# Rebuilding an antibody interface around a lysine-rich helical face

A lysine on a helix is the most distinctive feature of this site: the starting antibody meets it with an acid, an aromatic ring and a leucine all at once. It belongs to a nucleotidyltransferase domain-containing protein from a Nanoarchaeales archaeon, and the binder is an antibody Fv.

Target sequence: MENLLTKYSKIIEELKTKKQIDSIILFGSYSTNSQKPNSDLDISIIFKPNSTQTQIDNILSYATEEFDLSDFENLPIPLQYKIVTSGTILKNKELINNIKFKIKHQYIDFLPYLKRSAKNRGIPLNIAL

Starting antibody, heavy chain then light chain: VH: QVQLQQSDAELVKPGASVKISCKASGYTFYVLFIHWVKQKPEQGLEWIGYIDAILNLIKYNEKFKGKATLTADKSSSTAYMQLNSLTSEDSAVYFCKMDLLDYWGQGTTLTVSS VL: DIVMTQSQKFMSTSLGNRVSVTCKASQNINGYVAWFQQKPGQSPKTLIYSATRRHSGVPDRFTGSGSGTDFTLTINNVQSEDLAEYFCQQDFQDPYTFGGGTKLEIK

Modelled complex:
Amino acid sequence: MENLLTKYSKIIEELKTKKQIDSIILFGSYSTNSQKPNSDLDISIIFKPNSTQTQIDNILSYATEEFDLSDFENLPIPLQYKIVTSGTILKNKELINNIKFKIKHQYIDFLPYLKRSAKNRGIPLNIAL
Amino acid sequence: QVQLQQSDAELVKPGASVKISCKASGYTFYVLFIHWVKQKPEQGLEWIGYIDAILNLIKYNEKFKGKATLTADKSSSTAYMQLNSLTSEDSAVYFCKMDLLDYWGQGTTLTVSS
Amino acid sequence: DIVMTQSQKFMSTSLGNRVSVTCKASQNINGYVAWFQQKPGQSPKTLIYSATRRHSGVPDRFTGSGSGTDFTLTINNVQSEDLAEYFCQQDFQDPYTFGGGTKLEIK
Repeated sequence: MENLLTKYSKIIEELKTKKQIDSIILFGSYSTNSQKPNSDLDISIIFKPNSTQTQIDNILSYATEEFDLSDFENLPIPLQYKIVTSGTILKNKELINNIKFKIKHQYIDFLPYLKRSAKNRGIPLNIAL
Repeated sequence: QVQLQQSDAELVKPGASVKISCKASGYTFYVLFIHWVKQKPEQGLEWIGYIDAILNLIKYNEKFKGKATLTADKSSSTAYMQLNSLTSEDSAVYFCKMDLLDYWGQGTTLTVSS
Repeated sequence: DIVMTQSQKFMSTSLGNRVSVTCKASQNINGYVAWFQQKPGQSPKTLIYSATRRHSGVPDRFTGSGSGTDFTLTINNVQSEDLAEYFCQQDFQDPYTFGGGTKLEIK
């Protein structure tokens, strides 16, 4: 049996100790208890504002084929919203609670651009995503 | 612009199962969670859970685990809720709703009667 | 689970009056409150989200206020079409719970 949370637990605890990491969010199927045997473990990381690209790249290099790490600030607004809404906060829950409000409103403001982007490409939105 | 069309009312016997559909038109099916809500006559509303069809994220109110199963079909832009082992306590109106926006389905009345 | 309490189940008012529907959360919910209107035989309609923001197409006479645990929907200049039941809901953390509702009657 392969529970990826157990398999990667030591790596996750190590990530929690990194000073350049402001928050760690588990998202995806493992976060909502809807994982299937072939599901990836999805982690998104909020880095401190002054982190260098080298520091960010070093942290993201912990990823494997089944252990996904992403830089939260580089994610599209729709995904940022889904992560803070459905995700499990592994580090710094108060930070996430404080930014959820902003991200929710950013996403509401973004929805008209998604509609317009799909229309301009001449394809249904379900294909464009 | 987005409309949510739910399947017709159901009259079923105790112990049966029912599958309620919620067909979305427009772009938001693929970018928003779809929530399901129960309303019993003369009572308030209860949140059942949500599903995101693109990321296949499913969350249940613990109260409804085992009772409700949420699925979605991307190709038809349709969300489904199956209710199992029906009892008279499951008699209610069930709504689907888009997250963040004021788009509610018209409701599906379920009557569980012997 | 976060409990949302609407202590008044019924309210009665006259056309043109101001009425306030209250909702109390069992913990701080950071302004994650929505207000819904449900007319008899209809689906709910979103009036207010994020405690104070009016949904598109909702008349200015509906306002939301409050913070922390205490939230209020105020209806100014009550109209006959405001005959409905009003629910609060928190969407701060799942399960996303509703208040028990407040039925507004217009004399």

That lysine is the target's Lys82. Heavy-chain Asp52 formed a salt bridge with it, while heavy-chain Phe33 and Leu55 lay against it. Further along, light-chain Asp91 paired with the target's Lys104. Greasy and aromatic residues, including the target's Tyr81, Phe101, Tyr107 and Leu111, filled the space between the charges.

The structures and the binding effects alike were computed by a structure prediction model that judged the interface; nothing was measured. Each round tried one mutation on the best design so far, called the template here. Residues are numbered sequentially along each chain.

## Light-chain Tyr32Phe

Predicted binding strength for the light-chain Tyr32Phe variant was higher than for the starting design, so it became the new template. Residue 32 sits in the first light-chain CDR loop. Tyr32 had rested on the target's Lys100 and Phe101, and its side chain had hydrogen-bonded to the backbone of Phe101. Phe32 gave up that bond but kept both neighbors and added contact with Lys104. A likely reason is that a purely hydrophobic ring suited this pocket better than one carrying a polar hydroxyl.

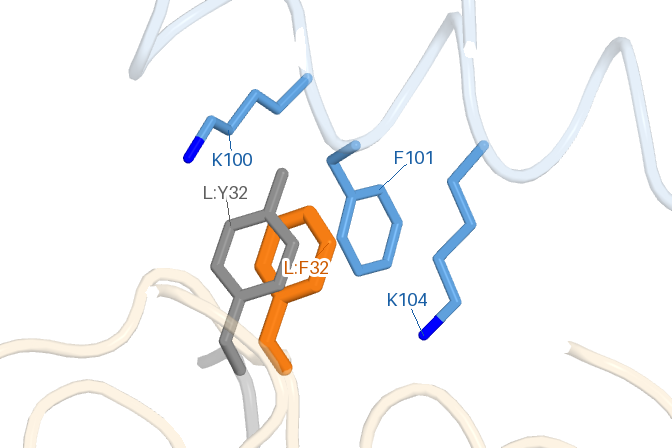
Light-chain Tyr32Phe, with the old side chain in gray, the new one in orange and the target's Lys100, Phe101 and Lys104 in blue. Dashes in these pictures mark polar contacts in a single prediction; the discussion ignores those that don't recur across predictions.

## Light-chain Arg53Leu

The antibody bearing light-chain Arg53Leu was predicted to stick to the target about as well as the template, which stayed in place. This position is in the second light-chain CDR loop. In the template, Arg53 lay against the target's His105, whereas Leu53 only grazed it. Light-chain Tyr49 moved into contact with His105 instead, which may be why losing the long, charged side chain cost so little.

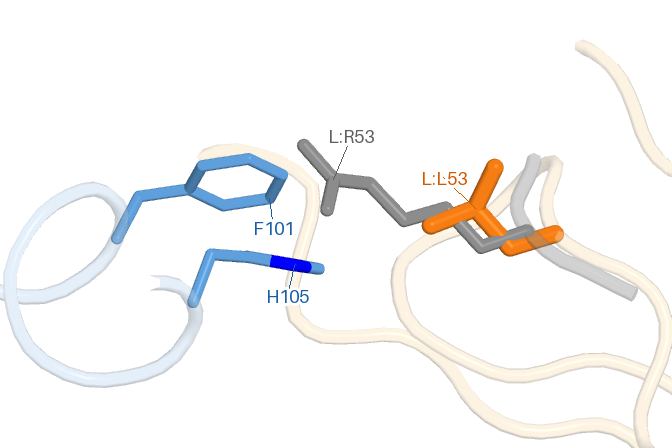
Light-chain Arg53Leu, shown with the target's Phe101 and His105.

## Heavy-chain Ile54Gly

Against the template, the heavy-chain Ile54Gly variant won on predicted affinity and replaced it. Ile54, in the second heavy-chain CDR loop, had sat against the target's Asn126. Gly54, with no side chain to offer, made no lasting contact. Nearby, the backbone hydrogen bond to the target's Lys82 passed from heavy-chain Val31 to Tyr30, and heavy-chain Tyr27 let go of Lys119. These changes don't clearly account for the gain. One possibility is that a greasy isoleucine was poorly matched to a polar asparagine, so little was lost by removing it.

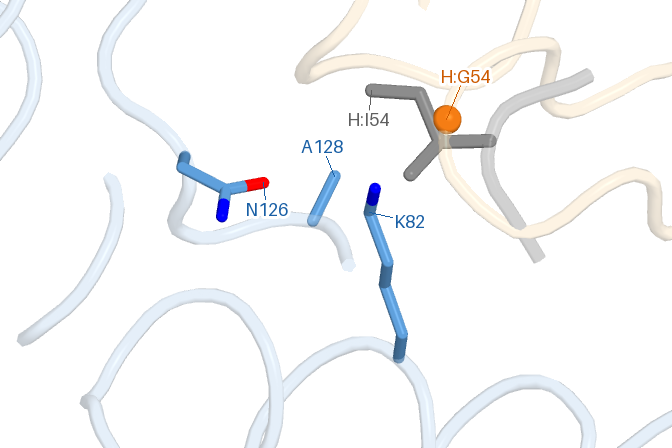
Heavy-chain Ile54Gly, shown with the target's Lys82, Asn126 and Ala128.

## Heavy-chain Leu57Ile

With heavy-chain Leu57Ile in place, the antibody was predicted to bind the target much as before, and the template was kept. Residue 57 lies further along the same loop as residue 54. Leu57 had rested on the target's Gly28; Ile57 leaned on Ser86 instead. The two side chains are equally greasy and the same size, which probably explains why the swap made little difference.

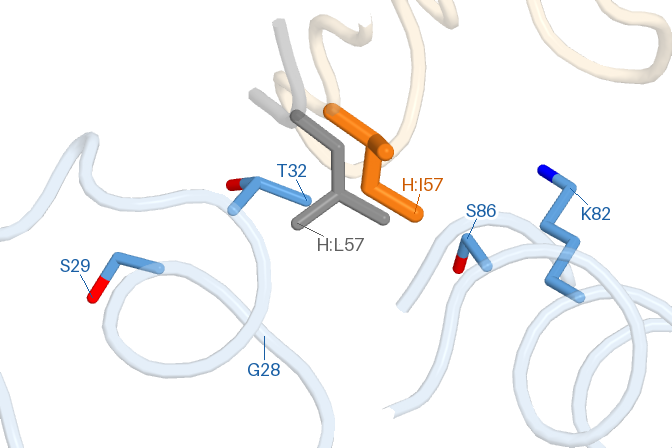
Heavy-chain Leu57Ile, shown with the target's Gly28, Ser29, Thr32, Lys82 and Ser86.

## Light-chain Phe32Tyr

Predicted binding dropped with light-chain Phe32Tyr, so the template kept its phenylalanine. This was the first round's mutation in reverse, now tested alongside heavy-chain Gly54. The tyrosine side chain regained its hydrogen bond to the backbone of the target's Phe101 and still touched Lys100 and Phe101, but contact with Lys104 disappeared. So did the bond from the side chain of light-chain Asn30 to the backbone of the target's Asn97. As before, the hydroxyl's one hydrogen bond apparently did not repay the cost of placing a polar group here.

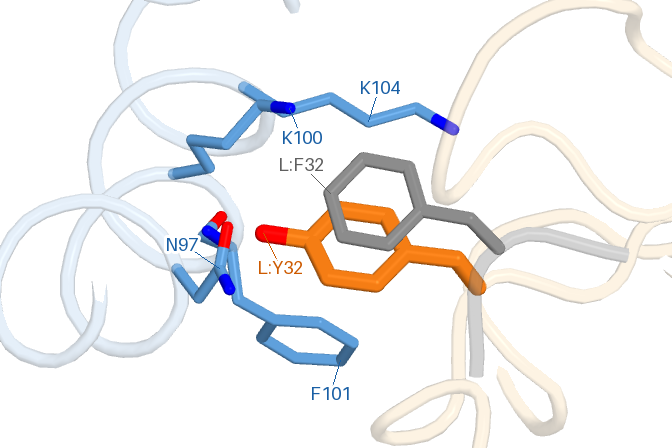
Light-chain Phe32Tyr, shown with the target's Asn97, Lys100, Phe101 and Lys104.

## Heavy-chain Tyr30Asn

Heavy-chain Tyr30Asn was predicted to give an equivalent binder, and the template did not change. Tyr30, in the first heavy-chain CDR loop, had used its backbone to hydrogen-bond to the target's Lys82 and its side chain to cover Pro124. Asn30 made only glancing contact with Lys82, Leu125 and Asn126. Heavy-chain Val31 took over the backbone bond to Lys82 and also met Ile127, which may have made up for the lost ring.

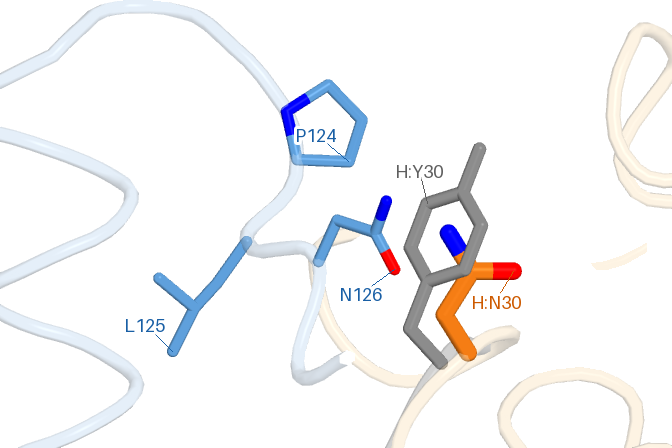
Heavy-chain Tyr30Asn, shown with the target's Pro124, Leu125 and Asn126.

## Heavy-chain Leu32Arg

Predicted binding strength for the heavy-chain Leu32Arg variant was lower than for the template, and the mutation was dropped. Leu32, also in the first heavy-chain loop, had nestled against the target's Tyr107. Arg32 reached Leu111 instead, leaving heavy-chain Val31 to cover Tyr107. The likely problem is a charged group placed against a greasy patch that offered it no partner.

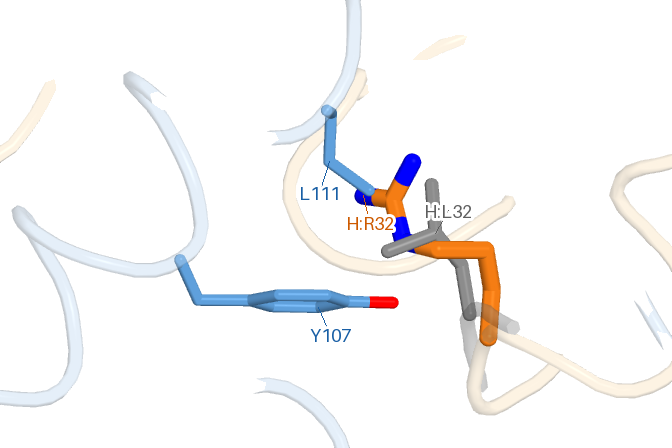
Heavy-chain Leu32Arg, shown with the target's Tyr107 and Leu111.

## Heavy-chain Thr28Leu

The antibody bearing heavy-chain Thr28Leu was predicted to hold the target about as well as the template, which remained the design to beat. Residue 28 is in the first heavy-chain loop, but neither threonine nor leucine made any steady contact with the target. A side chain that stays clear of the interface would be expected to matter little.

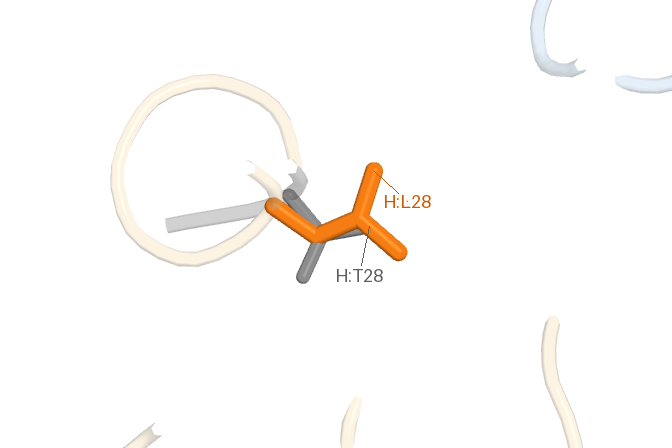
Heavy-chain Thr28Leu, with no target residue close enough to be drawn.

## Heavy-chain Asp99Asn

Against the template, the heavy-chain Asp99Asn variant lost on predicted affinity, so the aspartate stayed. Residue 99 is in the third heavy-chain CDR loop. Both Asp99 and Asn99 hydrogen-bonded to the target's Tyr81, so the listed contacts don't explain the loss. What did change was the charge: asparagine is neutral, and a negative charge may be worth having near a surface this rich in lysine.

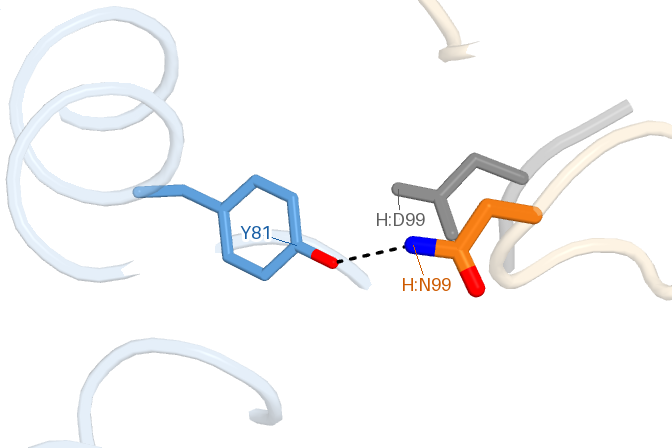
Heavy-chain Asp99Asn, shown with the target's Tyr81.

## Heavy-chain Phe33Asp

With heavy-chain Phe33Asp, the antibody was predicted to bind the target far less readily, and the template was kept. Phe33, in the first heavy-chain loop, had spread across the target's Tyr81, Lys82 and Thr85. The model could not place Asp33 reliably, so its contacts can't be described. The simplest inference is that a small, charged side chain could not replace the broad hydrophobic cover of the aromatic ring.

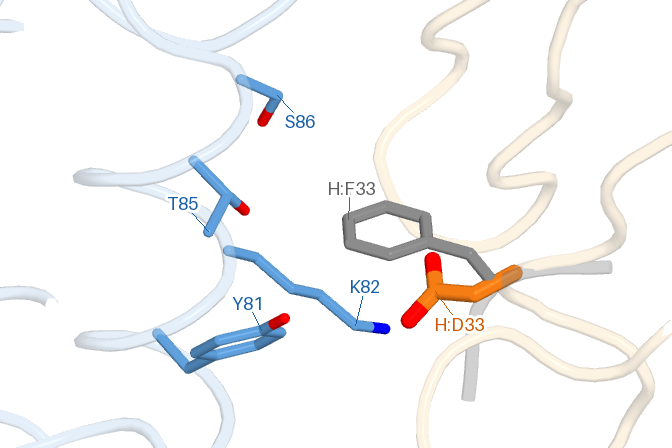
Heavy-chain Phe33Asp, shown with the target's Tyr81, Lys82, Thr85 and Ser86.

## Light-chain Asn30Leu

Predicted binding stayed level with light-chain Asn30Leu, and the template carried on unchanged. Asn30, in the first light-chain loop, had hydrogen-bonded through its side chain to the backbone of the target's Asn97. Leu30 merely brushed Asn97 and Asn98, and light-chain Phe32 lost its contact with Lys104. That hydrogen bond was therefore probably worth little overall.

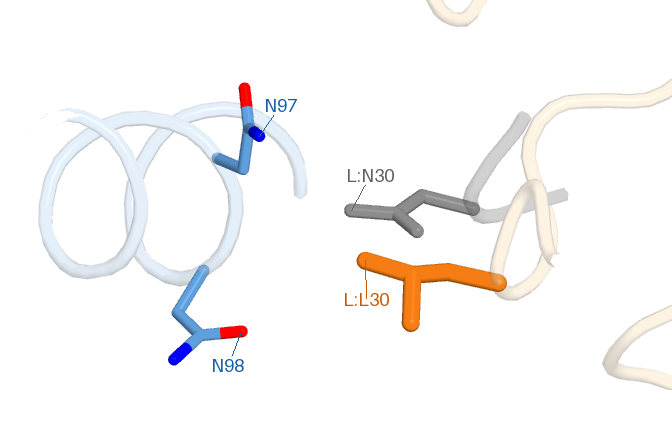
Light-chain Asn30Leu, shown with the target's Asn97 and Asn98.

## Heavy-chain Leu57His

Heavy-chain Leu57His was predicted to give an inferior binder, so Leu57 was retained. On paper, the histidine did more than the leucine, which had touched only the target's Gly28. His57 met Phe27, Gly28, Thr32 and Ser86, and its side chain hydrogen-bonded to Ser86 and to the backbone of Gly28. Heavy-chain Phe33 also gained Ser86, and Leu55 gained Leu79. The contacts alone would not suggest a loss; the cost of burying a polar ring may have outweighed them.

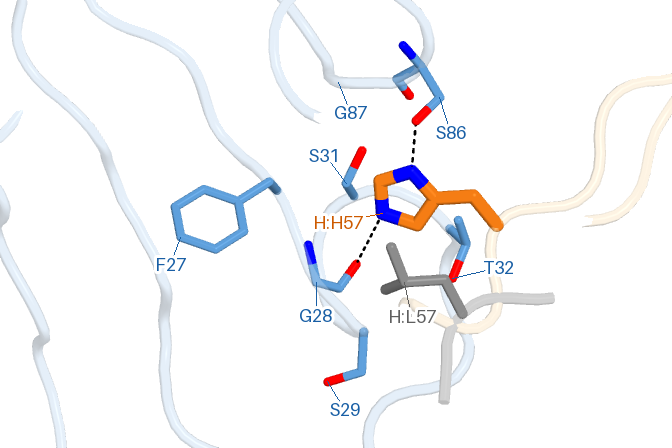
Heavy-chain Leu57His, shown with the target's Phe27, Gly28, Ser29, Ser31, Thr32, Ser86 and Gly87.

## Heavy-chain Ile58Phe

Predicted binding strength for the heavy-chain Ile58Phe variant was about level with the template's, and no change was carried forward. Ile58, at the next position in the second heavy-chain loop, had only skimmed the target's Thr32. Phe58 settled against Ser34. Trading one light contact with a small polar residue for another seems to have gained nothing.

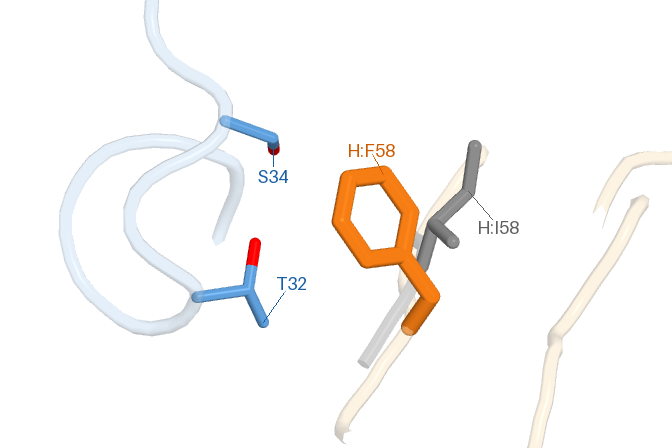
Heavy-chain Ile58Phe, shown with the target's Thr32 and Ser34.

## Heavy-chain Tyr50Thr

The antibody bearing heavy-chain Tyr50Thr was predicted to stick to the target less well than the template, so the tyrosine stayed. Tyr50, in the second heavy-chain loop, had made light contact with the target's Ser86, and Thr50 made none that lasted. Heavy-chain Val31 gained Tyr107 and light-chain Phe92 gained Lys100, yet neither made up the difference. The loss of a large aromatic side chain is the likeliest cause.

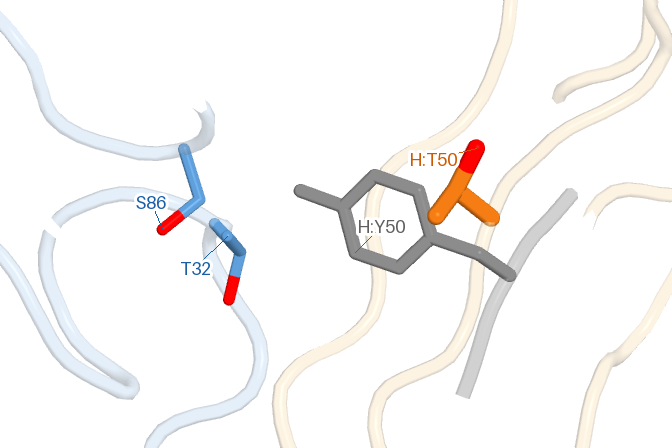
Heavy-chain Tyr50Thr, shown with the target's Thr32 and Ser86.

## Heavy-chain Leu57Asn

Against the template, the heavy-chain Leu57Asn variant lost on predicted affinity and was not kept. Asn57 still touched the target's Gly28 and added Thr32, while heavy-chain Leu55 gained Leu79. In exchange, heavy-chain Phe33 lost its contact with Tyr81. As with histidine, a polar side chain at this position probably cost more than its extra contact returned.

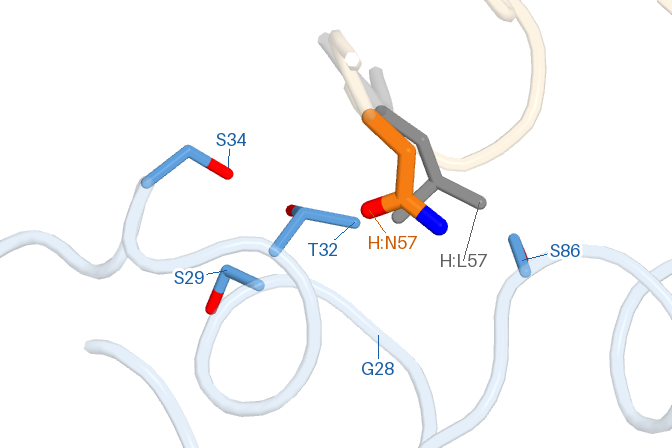
Heavy-chain Leu57Asn, shown with the target's Gly28, Ser29, Thr32, Ser34 and Ser86.

## The final design

The best design overall was the template set by heavy-chain Ile54Gly, which also carries light-chain Tyr32Phe. It was predicted to bind better than the starting antibody.

Final antibody, heavy chain then light chain: VH: QVQLQQSDAELVKPGASVKISCKASGYTFYVLFIHWVKQKPEQGLEWIGYIDAGLNLIKYNEKFKGKATLTADKSSSTAYMQLNSLTSEDSAVYFCKMDLLDYWGQGTTLTVSS VL: DIVMTQSQKFMSTSLGNRVSVTCKASQNINGFVAWFQQKPGQSPKTLIYSATRRHSGVPDRFTGSGSGTDFTLTINNVQSEDLAEYFCQQDFQDPYTFGGGTKLEIK

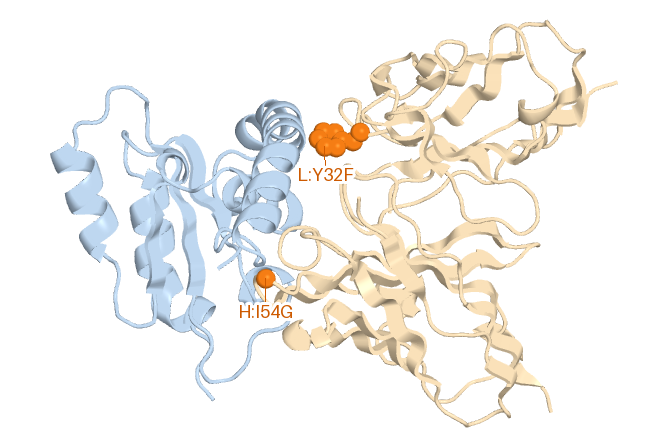
The whole final complex, with the target in pale blue, the antibody in pale orange and the side chains that differ from the start as orange spheres.

## What this target wants from a binder

The predictions favor an aromatic, hydrophobic core. Heavy-chain Phe33, over the target's Tyr81, Lys82 and Thr85, looked the most important position tested, though aspartate was its only replacement. Light-chain position 32 favored phenylalanine over tyrosine in both directions. Heavy-chain position 50 favored tyrosine over threonine, and position 32 favored leucine over arginine.

At heavy-chain position 57, leucine and isoleucine were interchangeable, while histidine and asparagine fell behind despite added contacts. A greasy side chain is the safer choice there, and a longer list of contacts is not proof of a better fit.

The target's lysines appear to reward acids. Heavy-chain Asp99 was favored over asparagine, and heavy-chain Asp52 and light-chain Asp91 formed salt bridges with Lys82 and Lys104, although neither was tested by mutation.

At heavy-chain position 54, glycine was favored over isoleucine, for reasons that remain unclear. The single swaps tried at heavy-chain positions 28, 30 and 58 and light-chain positions 30 and 53 changed little, so those sites look tolerant. What to avoid, on these predictions, is putting charged or polar side chains into the greasy core, or giving up its large aromatic rings.